# A nanobody against a bacterial SPOR domain

The target is a SPOR domain-containing protein from Rhodobacterales, and such domains typically recognize cell-wall peptidoglycan. The site spans several strands and adjoining loops, mixing nonpolar and charged side chains.

Target sequence: MQDVDPDTIPAGTRLVQLGAYDSPDVAKQEWDRLAARFGDYLAGKSRVIQLAESGGRNFYRLRAMGFADINDSRRFCSALVAERAECIPVSAK

The binder is a 123-residue nanobody, numbered sequentially rather than by an antibody scheme.

Starting design: QVKLEESGGGSVQAGGSLRLSCAASGHISTFKAMGWFRQVPGKEREGVARIRTSDGDTWYADSVRDRFTISQDNAKNTVYLQMNSLKLEDTAIYYCTLRFSPLDFDPEFVAVWGQGTQVTVSS

The two are predicted to dock like this:
Amino acid sequence: MQDVDPDTIPAGTRLVQLGAYDSPDVAKQEWDRLAARFGDYLAGKSRVIQLAESGGRNFYRLRAMGFADINDSRRFCSALVAERAECIPVSAK
Amino acid sequence: QVKLEESGGGSVQAGGSLRLSCAASGHISTFKAMGWFRQVPGKEREGVARIRTSDGDTWYADSVRDRFTISQDNAKNTVYLQMNSLKLEDTAIYYCTLRFSPLDFDPEFVAVWGQGTQVTVSS
């Protein structure tokens, strides 16, 4: 598993958002739980933890990188959502 | 699968009140927040109010603070938006939303959008 700095990701890169958390440590813990549960899907994906601000508060987005196109990211999220896990396809800005 | 049914919109004079309702149906256990966005035509959708369903913690946009109140009835999977002291600038389409996270208010991270209900405030 490789961490990717969100500042290095080209605009338009297809990602998925797996959740939002109060700290990077919680985001890392959730990644580990998802990897244990969905290992085949997360194998070969890079972990992206992105600081964000919304509603006057800072938080951390947990994202995955490594999708060839929007159809690839949509298939990934469809699989996770079918198992009641959070997943939304997004694009890097 | 998951549906949001909004009601309670309509026309009202400035200074008046309206109450919006939104009932969620289907399997909603993965969503941790319900709330409302609004959109004035030609403008971006903006967050109005959010409630964290586990404990009832609320958030409000500054423009509606102290005038709007969000509440929930968890037995019915329903949220309410009480809108008091309505102003002309509150005229918009109001969208009920379901979100996986109570933290990320970005419209892109809204998981389910309602169809929208029009609120029109006149002088």

The complexes are computed models, so every binding outcome is a prediction, not a measurement. Each mutant is compared with the working design, the best nanobody so far.

## Arg84 and the CDR3 contact face

H27E + F100H changes CDR1's His27, which hydrogen-bonds to and rests against target Arg84, and CDR3's Phe100, which lies on target Glu86 and Ile88. Predicted binding is about the same, and the starting design stays. Glu27 forms a salt bridge with Arg84, while His100 keeps both contacts, suggesting that a polar ring can serve there.

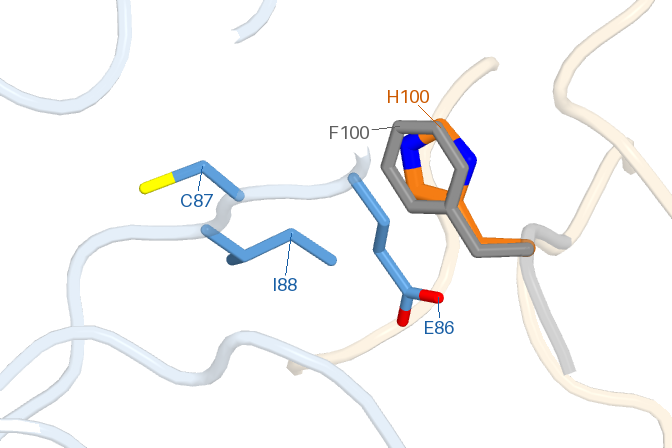
F100H beside target Glu86, Cys87 and Ile88, with the old side chain gray, the new one orange and target residues blue. The close-ups each come from a single predicted structure, whose polar contacts are dashed; only those that persist from model to model count as bonds in the text.

E108Y + A111W replaces Glu108, which rests on target Val90, and Ala111, which has no steady target contact. The mutant is predicted to bind worse. It has no reliable pose, so crowding by the two large rings is only a possibility.

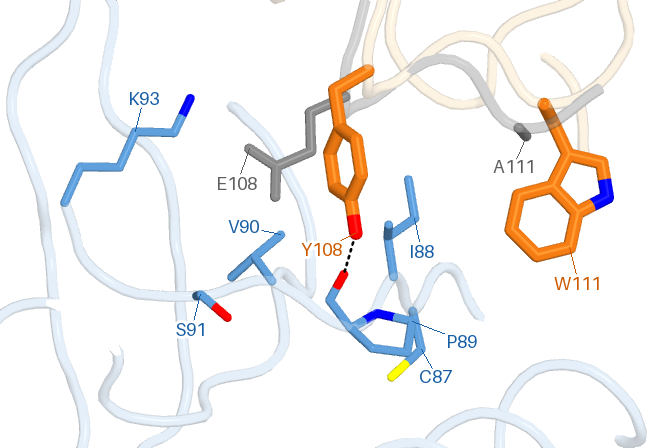
E108Y + A111W near target Ile88, Val90 and Ser91.

H27E + F105L pairs the change beside target Arg84 with one at Phe105, which touches target Ser54 and Gly55 and hydrogen-bonds to Ser54 through its backbone. This mutant is predicted to bind better and becomes the working design. Glu27 again pairs with Arg84, and Leu105 retains both Ser54 interactions but leaves Gly55. Leucine may fit this edge more comfortably, although neither mutation is tested alone.

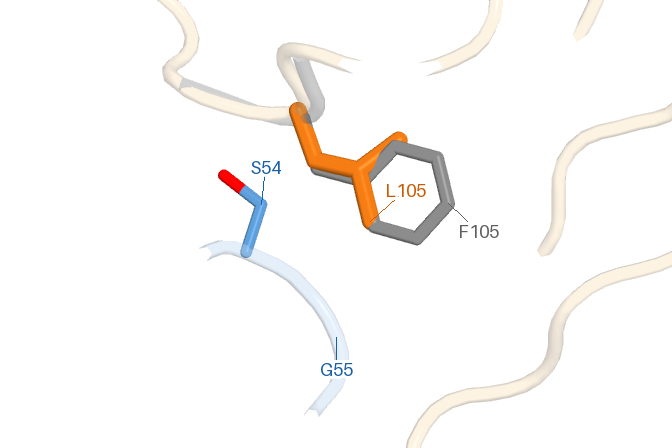
F105L beside target Ser54 and Gly55.

## CDR2 and the CDR3 loop

D57Y + F100K alters CDR2's Asp57, salt-bridged to target Arg57, and Phe100, on target Glu86 and Ile88. Predicted binding is far worse. No dependable pose emerges, but tyrosine cannot make the salt bridge, and lysine probably covers Ile88 less well than a ring.

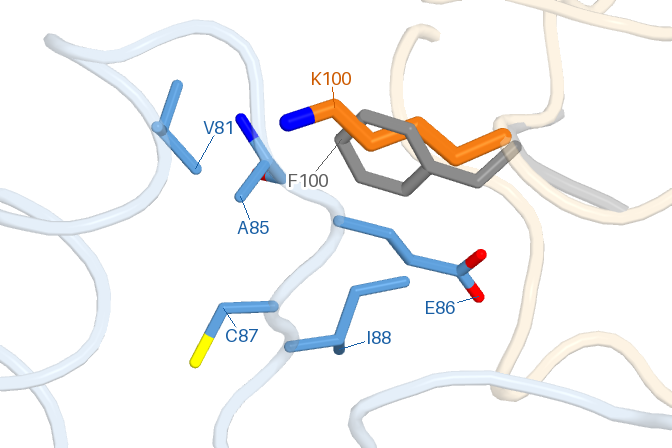
F100K near target Glu86 and Ile88, with the mutant overlaid on the earlier design's pose.

In W59H + S101L, the outgoing Trp59 lies against target Gly55, and Ser101 only grazes target Ala20 and Glu86. The mutant is predicted to bind much worse, and its placement is uncertain. Histidine offers less surface than tryptophan, while leucine may need more room than position 101 has.

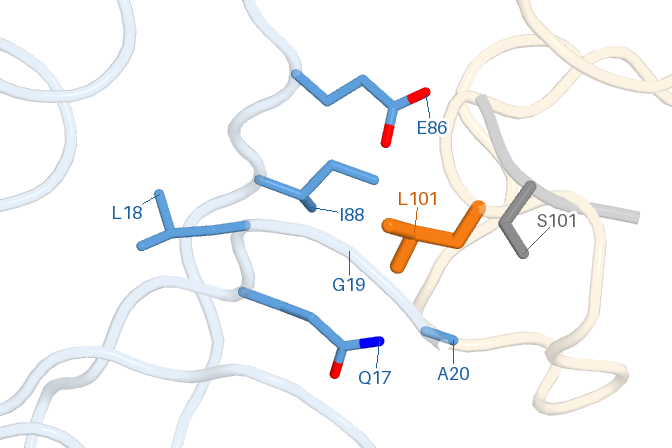
S101L near target Ala20, Glu86 and Ile88.

D57Y + L103D changes Asp57, the partner of target Arg57, and Leu103, which nestles against target Ala20, Tyr21 and Phe59. Binding is predicted to be far worse, with no trustworthy pose. Besides forfeiting the salt bridge, the pair offers a charge to a nonpolar patch, where shedding its water would probably be costly.

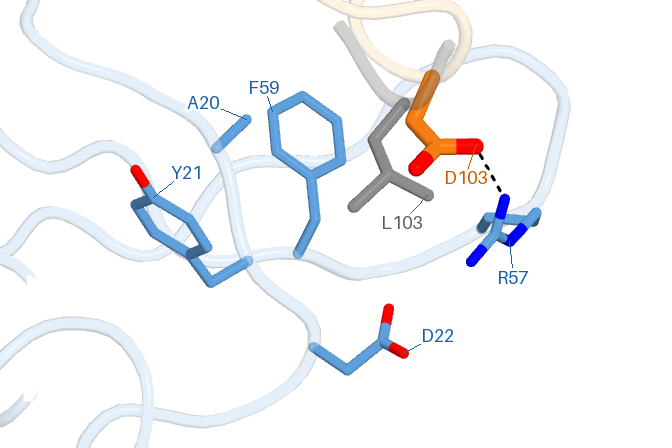
L103D beside target Ala20, Tyr21 and Phe59.

F100R + D106Y replaces Phe100, against target Glu86 and Ile88, and Asp106, here salt-bridged to target Lys93. Modeling predicts much worse binding and cannot place the mutant reliably. Losing an acid while adding arginine plausibly hurts against a surface with several positive charges.

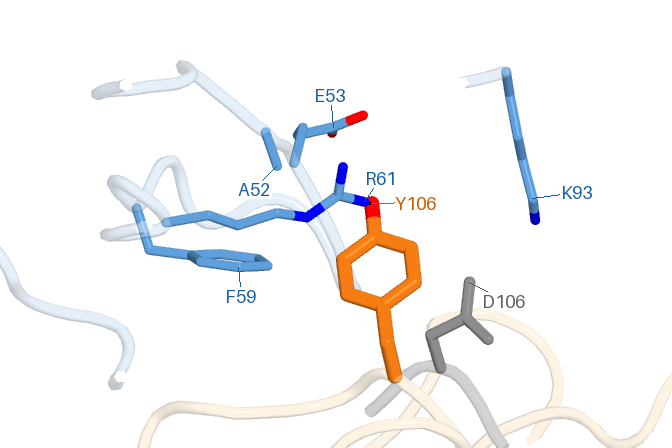
D106Y near target Arg61 and Lys93.

S101G + L105F trims Ser101, which skims target Ala20 and Glu86, and restores phenylalanine at Leu105, beside target Ser54. The pair is predicted to bind worse. Gly101 just brushes Glu86. Phe105 keeps the backbone hydrogen bond but leans on target Gly55 instead, and the binder's Trp59 gains a hydrogen bond to that glycine's backbone. The result fits a preference for Leu105, though glycine could also loosen the loop.

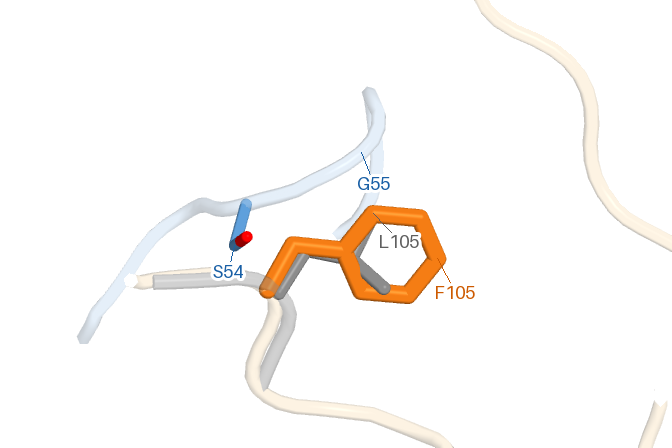
L105F next to target Ser54 and Gly55.

F100L + L103G changes Phe100, on target Glu86 and Ile88, and Leu103, on target Ala20, Tyr21 and Phe59. This mutant is predicted to bind far worse. Its pose is unresolved, but losing a ring and an entire side chain probably leaves both surfaces poorly covered. The working design remains H27E + F105L.

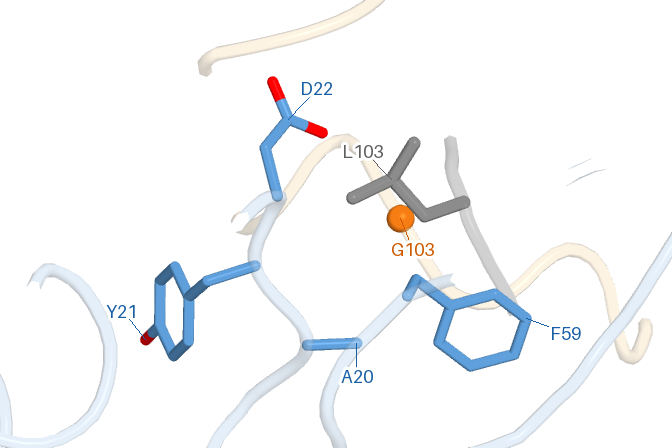
L103G beside target Ala20, Tyr21 and Phe59.

## The strands around Gln17 and Arg61

F100H + F109I alters Phe100, on target Glu86 and Ile88, and Phe109, which contacts target Gln17, Arg61, Ile88 and Val90. Predicted binding is better, and both mutations join the working design. His100 preserves its contacts, Ile109 touches only Gln17, and the binder's Glu108 gains a hydrogen bond to the backbone of target Ser91. A smaller residue at 109 may let its neighbor settle, so fewer contacts need not mean a poorer fit.

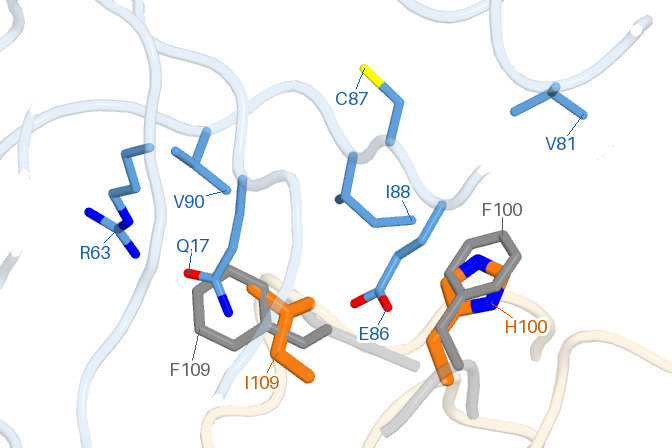
F100H + F109I near target Gln17, Glu86, Ile88 and Val90.

D104Q + D106N neutralizes two binder acids. Asp104 hydrogen-bonds to target Gln17, rests on Phe59 and pairs with Arg61, while Asp106 bridges target Arg61 and Lys93. The prediction is far worse binding, without a reliable pose. Amides can hydrogen-bond but cannot balance positive charge, a likely reason for the loss.

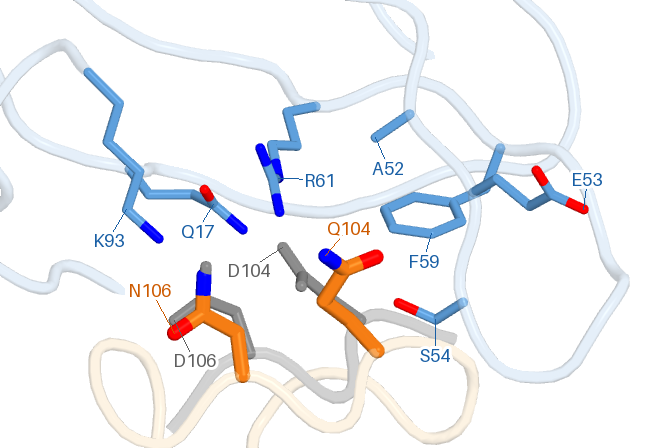
D104Q + D106N near target Gln17, Phe59, Arg61 and Lys93, overlaid on the earlier design's pose.

L105H + D106Q changes Leu105, against target Ser54, and Asp106, between target Arg61 and Lys93. It is predicted to bind much worse. His105 still touches Ser54 but loses the backbone hydrogen bond, Gln106 makes only a hydrogen bond to Arg61, and the binder's Ile109 leaves target Gln17. The loop appears to sit less securely without its salt bridges at 106.

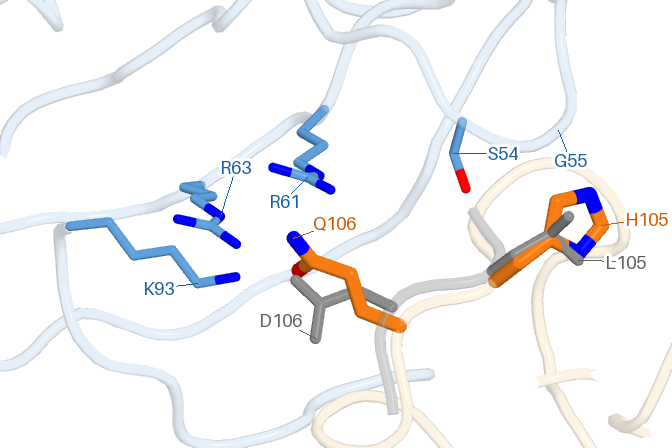
L105H + D106Q near target Ser54, Arg61 and Lys93.

D57A + D104Q replaces Asp57, paired with target Arg57, and Asp104, which meets target Gln17, Phe59 and Arg61. Predicted binding is far worse, and no convincing pose appears. Two target arginines each lose an acidic partner, which may explain the drop, though the separate costs are unknown.

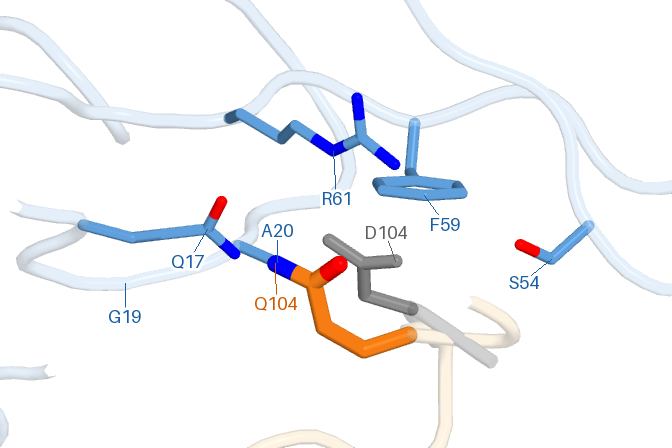
D104Q near target Gln17, Phe59 and Arg61, overlaid on the earlier design's pose.

## CDR1 and the edge around Ser54

T30I + R99N changes CDR1's Thr30, which leans on target Arg84, and CDR3's Arg99, which has no steady target contact. The mutant is predicted to bind better and becomes the working design. Ile30 stays against Arg84, and Asn99 also lacks a steady contact, so the contacts do not explain the gain. Isoleucine may cover arginine's hydrocarbon stem better, or losing a positive charge may ease repulsion.

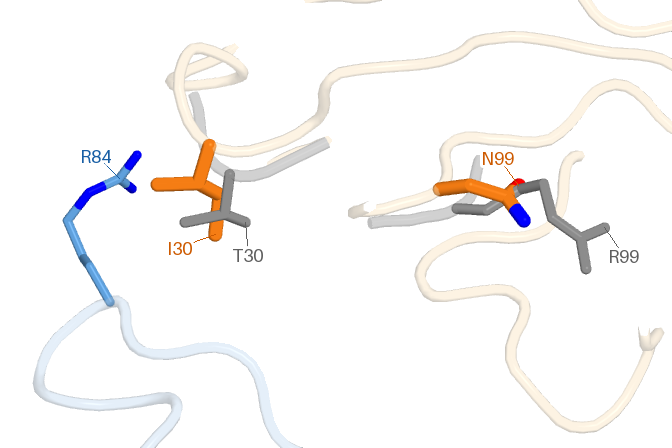
T30I + R99N with target Arg84.

L105V + D106E shortens Leu105, at target Ser54, and lengthens Asp106, which pairs with target Arg61 and Lys93. Despite their chemical similarity, the replacements are predicted to bind far worse. Val105 hardly reaches Ser54 and loses the backbone hydrogen bond, while Glu106 keeps only the Lys93 salt bridge. Side-chain geometry seems to matter even when charge is preserved.

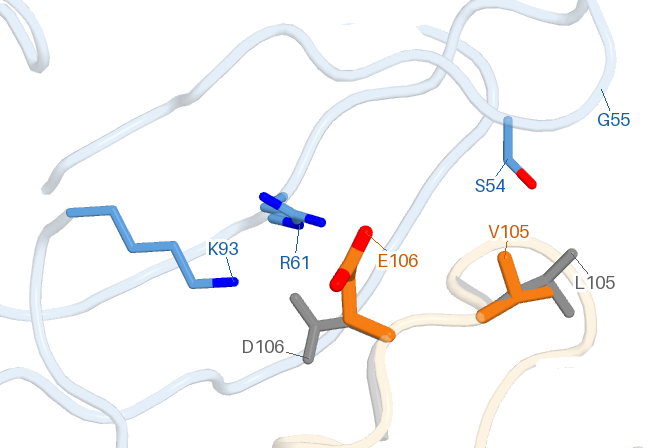
L105V + D106E near target Ser54, Arg61 and Lys93.

A33I + L105F enlarges Ala33, which has no steady target contact, and Leu105, beside target Ser54. Predicted binding is much worse. Ile33 stays off the target, and Phe105 keeps the Ser54 interactions while adding Gly55. Elsewhere, the binder's Glu27 stops packing against target Arg84, and its Asp57 and Arg50 both lose contact with target Arg57. These scattered changes suggest that added bulk shifts the loops.

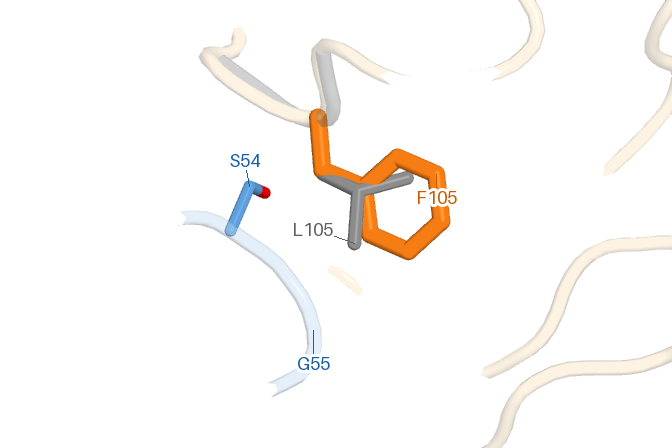
L105F alongside target Ser54 and Gly55.

W59D + L105T replaces Trp59, on target Gly55, and Leu105, on target Ser54. This mutant is predicted to bind worse. Thr105 still touches and hydrogen-bonds to Ser54, but Asp59 makes no steady contact, and the binder's Asp57 loses target Arg57. Tryptophan may help hold CDR2 against the target.

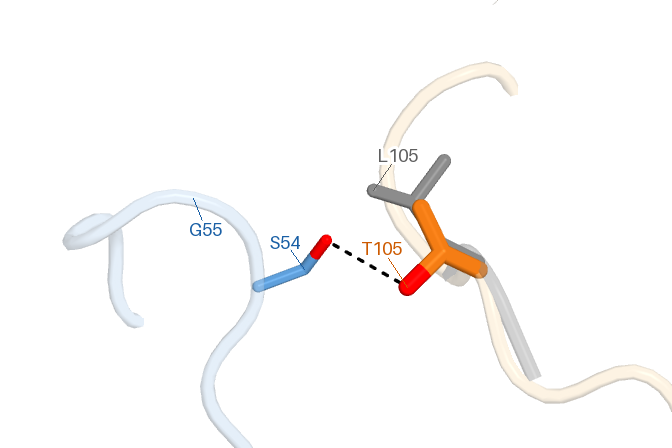
L105T beside target Ser54 and Gly55.

D57S + P102D changes Asp57, paired with target Arg57, and Pro102, which has no steady target contact. Modeling predicts worse binding. Neither new residue engages the target steadily. The binder's Glu108 gains a salt bridge to target Lys93, and its Arg50 moves away from the like-charged Arg57. These changes apparently fail to offset the lost Asp57 pairing or a loop loosened by removing proline.

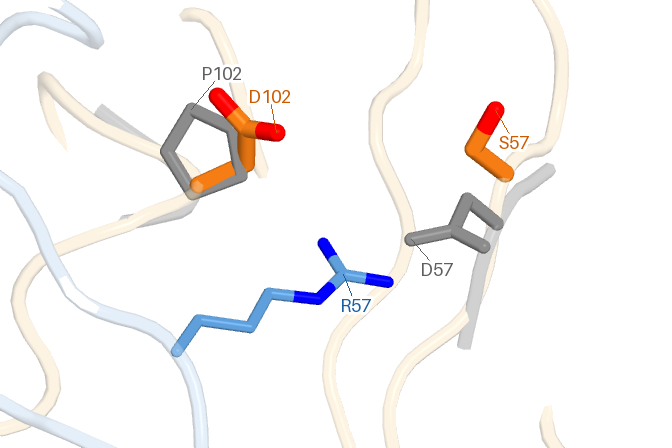
D57S + P102D with target Arg57.

## The whole interface

The best design carries H27E + T30I + R99N + F100H + F105L + F109I. It is predicted to bind far better than the starting design, and its interface is modeled with confidence.

Final design: QVKLEESGGGSVQAGGSLRLSCAASGEISIFKAMGWFRQVPGKEREGVARIRTSDGDTWYADSVRDRFTISQDNAKNTVYLQMNSLKLEDTAIYYCTLNHSPLDLDPEIVAVWGQGTQVTVSS

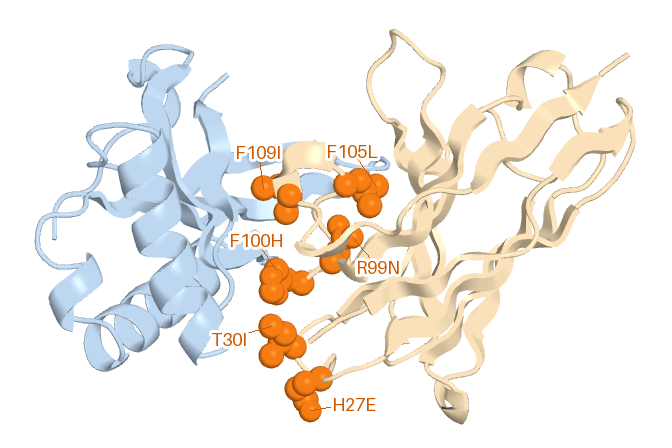
The final complex, with the target pale blue, the binder pale orange and side chains that differ from the start as orange spheres.

Because the mutations come in pairs, individual preferences are inferences. The predictions favor acids facing the target's positive charges: binder Asp104 and Asp106 at Arg61, with Asp106 also reaching Lys93, and binder Asp57 at Arg57. Target Arg84 accommodates the binder's Glu27 and nonpolar Ile30, with a hydrogen bond from Ser29.

For packing, they favor binder Leu103 on target Ala20, Tyr21 and Phe59, a ring such as His100 on Glu86 and Ile88, and Trp59 on Gly55. Binder Leu105 suits target Ser54, with its backbone hydrogen bond intact. Compact Ile109 meets target Gln17, while neighboring Glu108 reaches Val90 and Ser91.

The predictions argue against neutralizing the three aspartates, lengthening Asp106, putting lysine or arginine at binder position 100, or stripping away Leu103 or Trp59. They also discourage adding bulk at binder positions 33, 101 and 111, where little target contact does not necessarily mean spare room.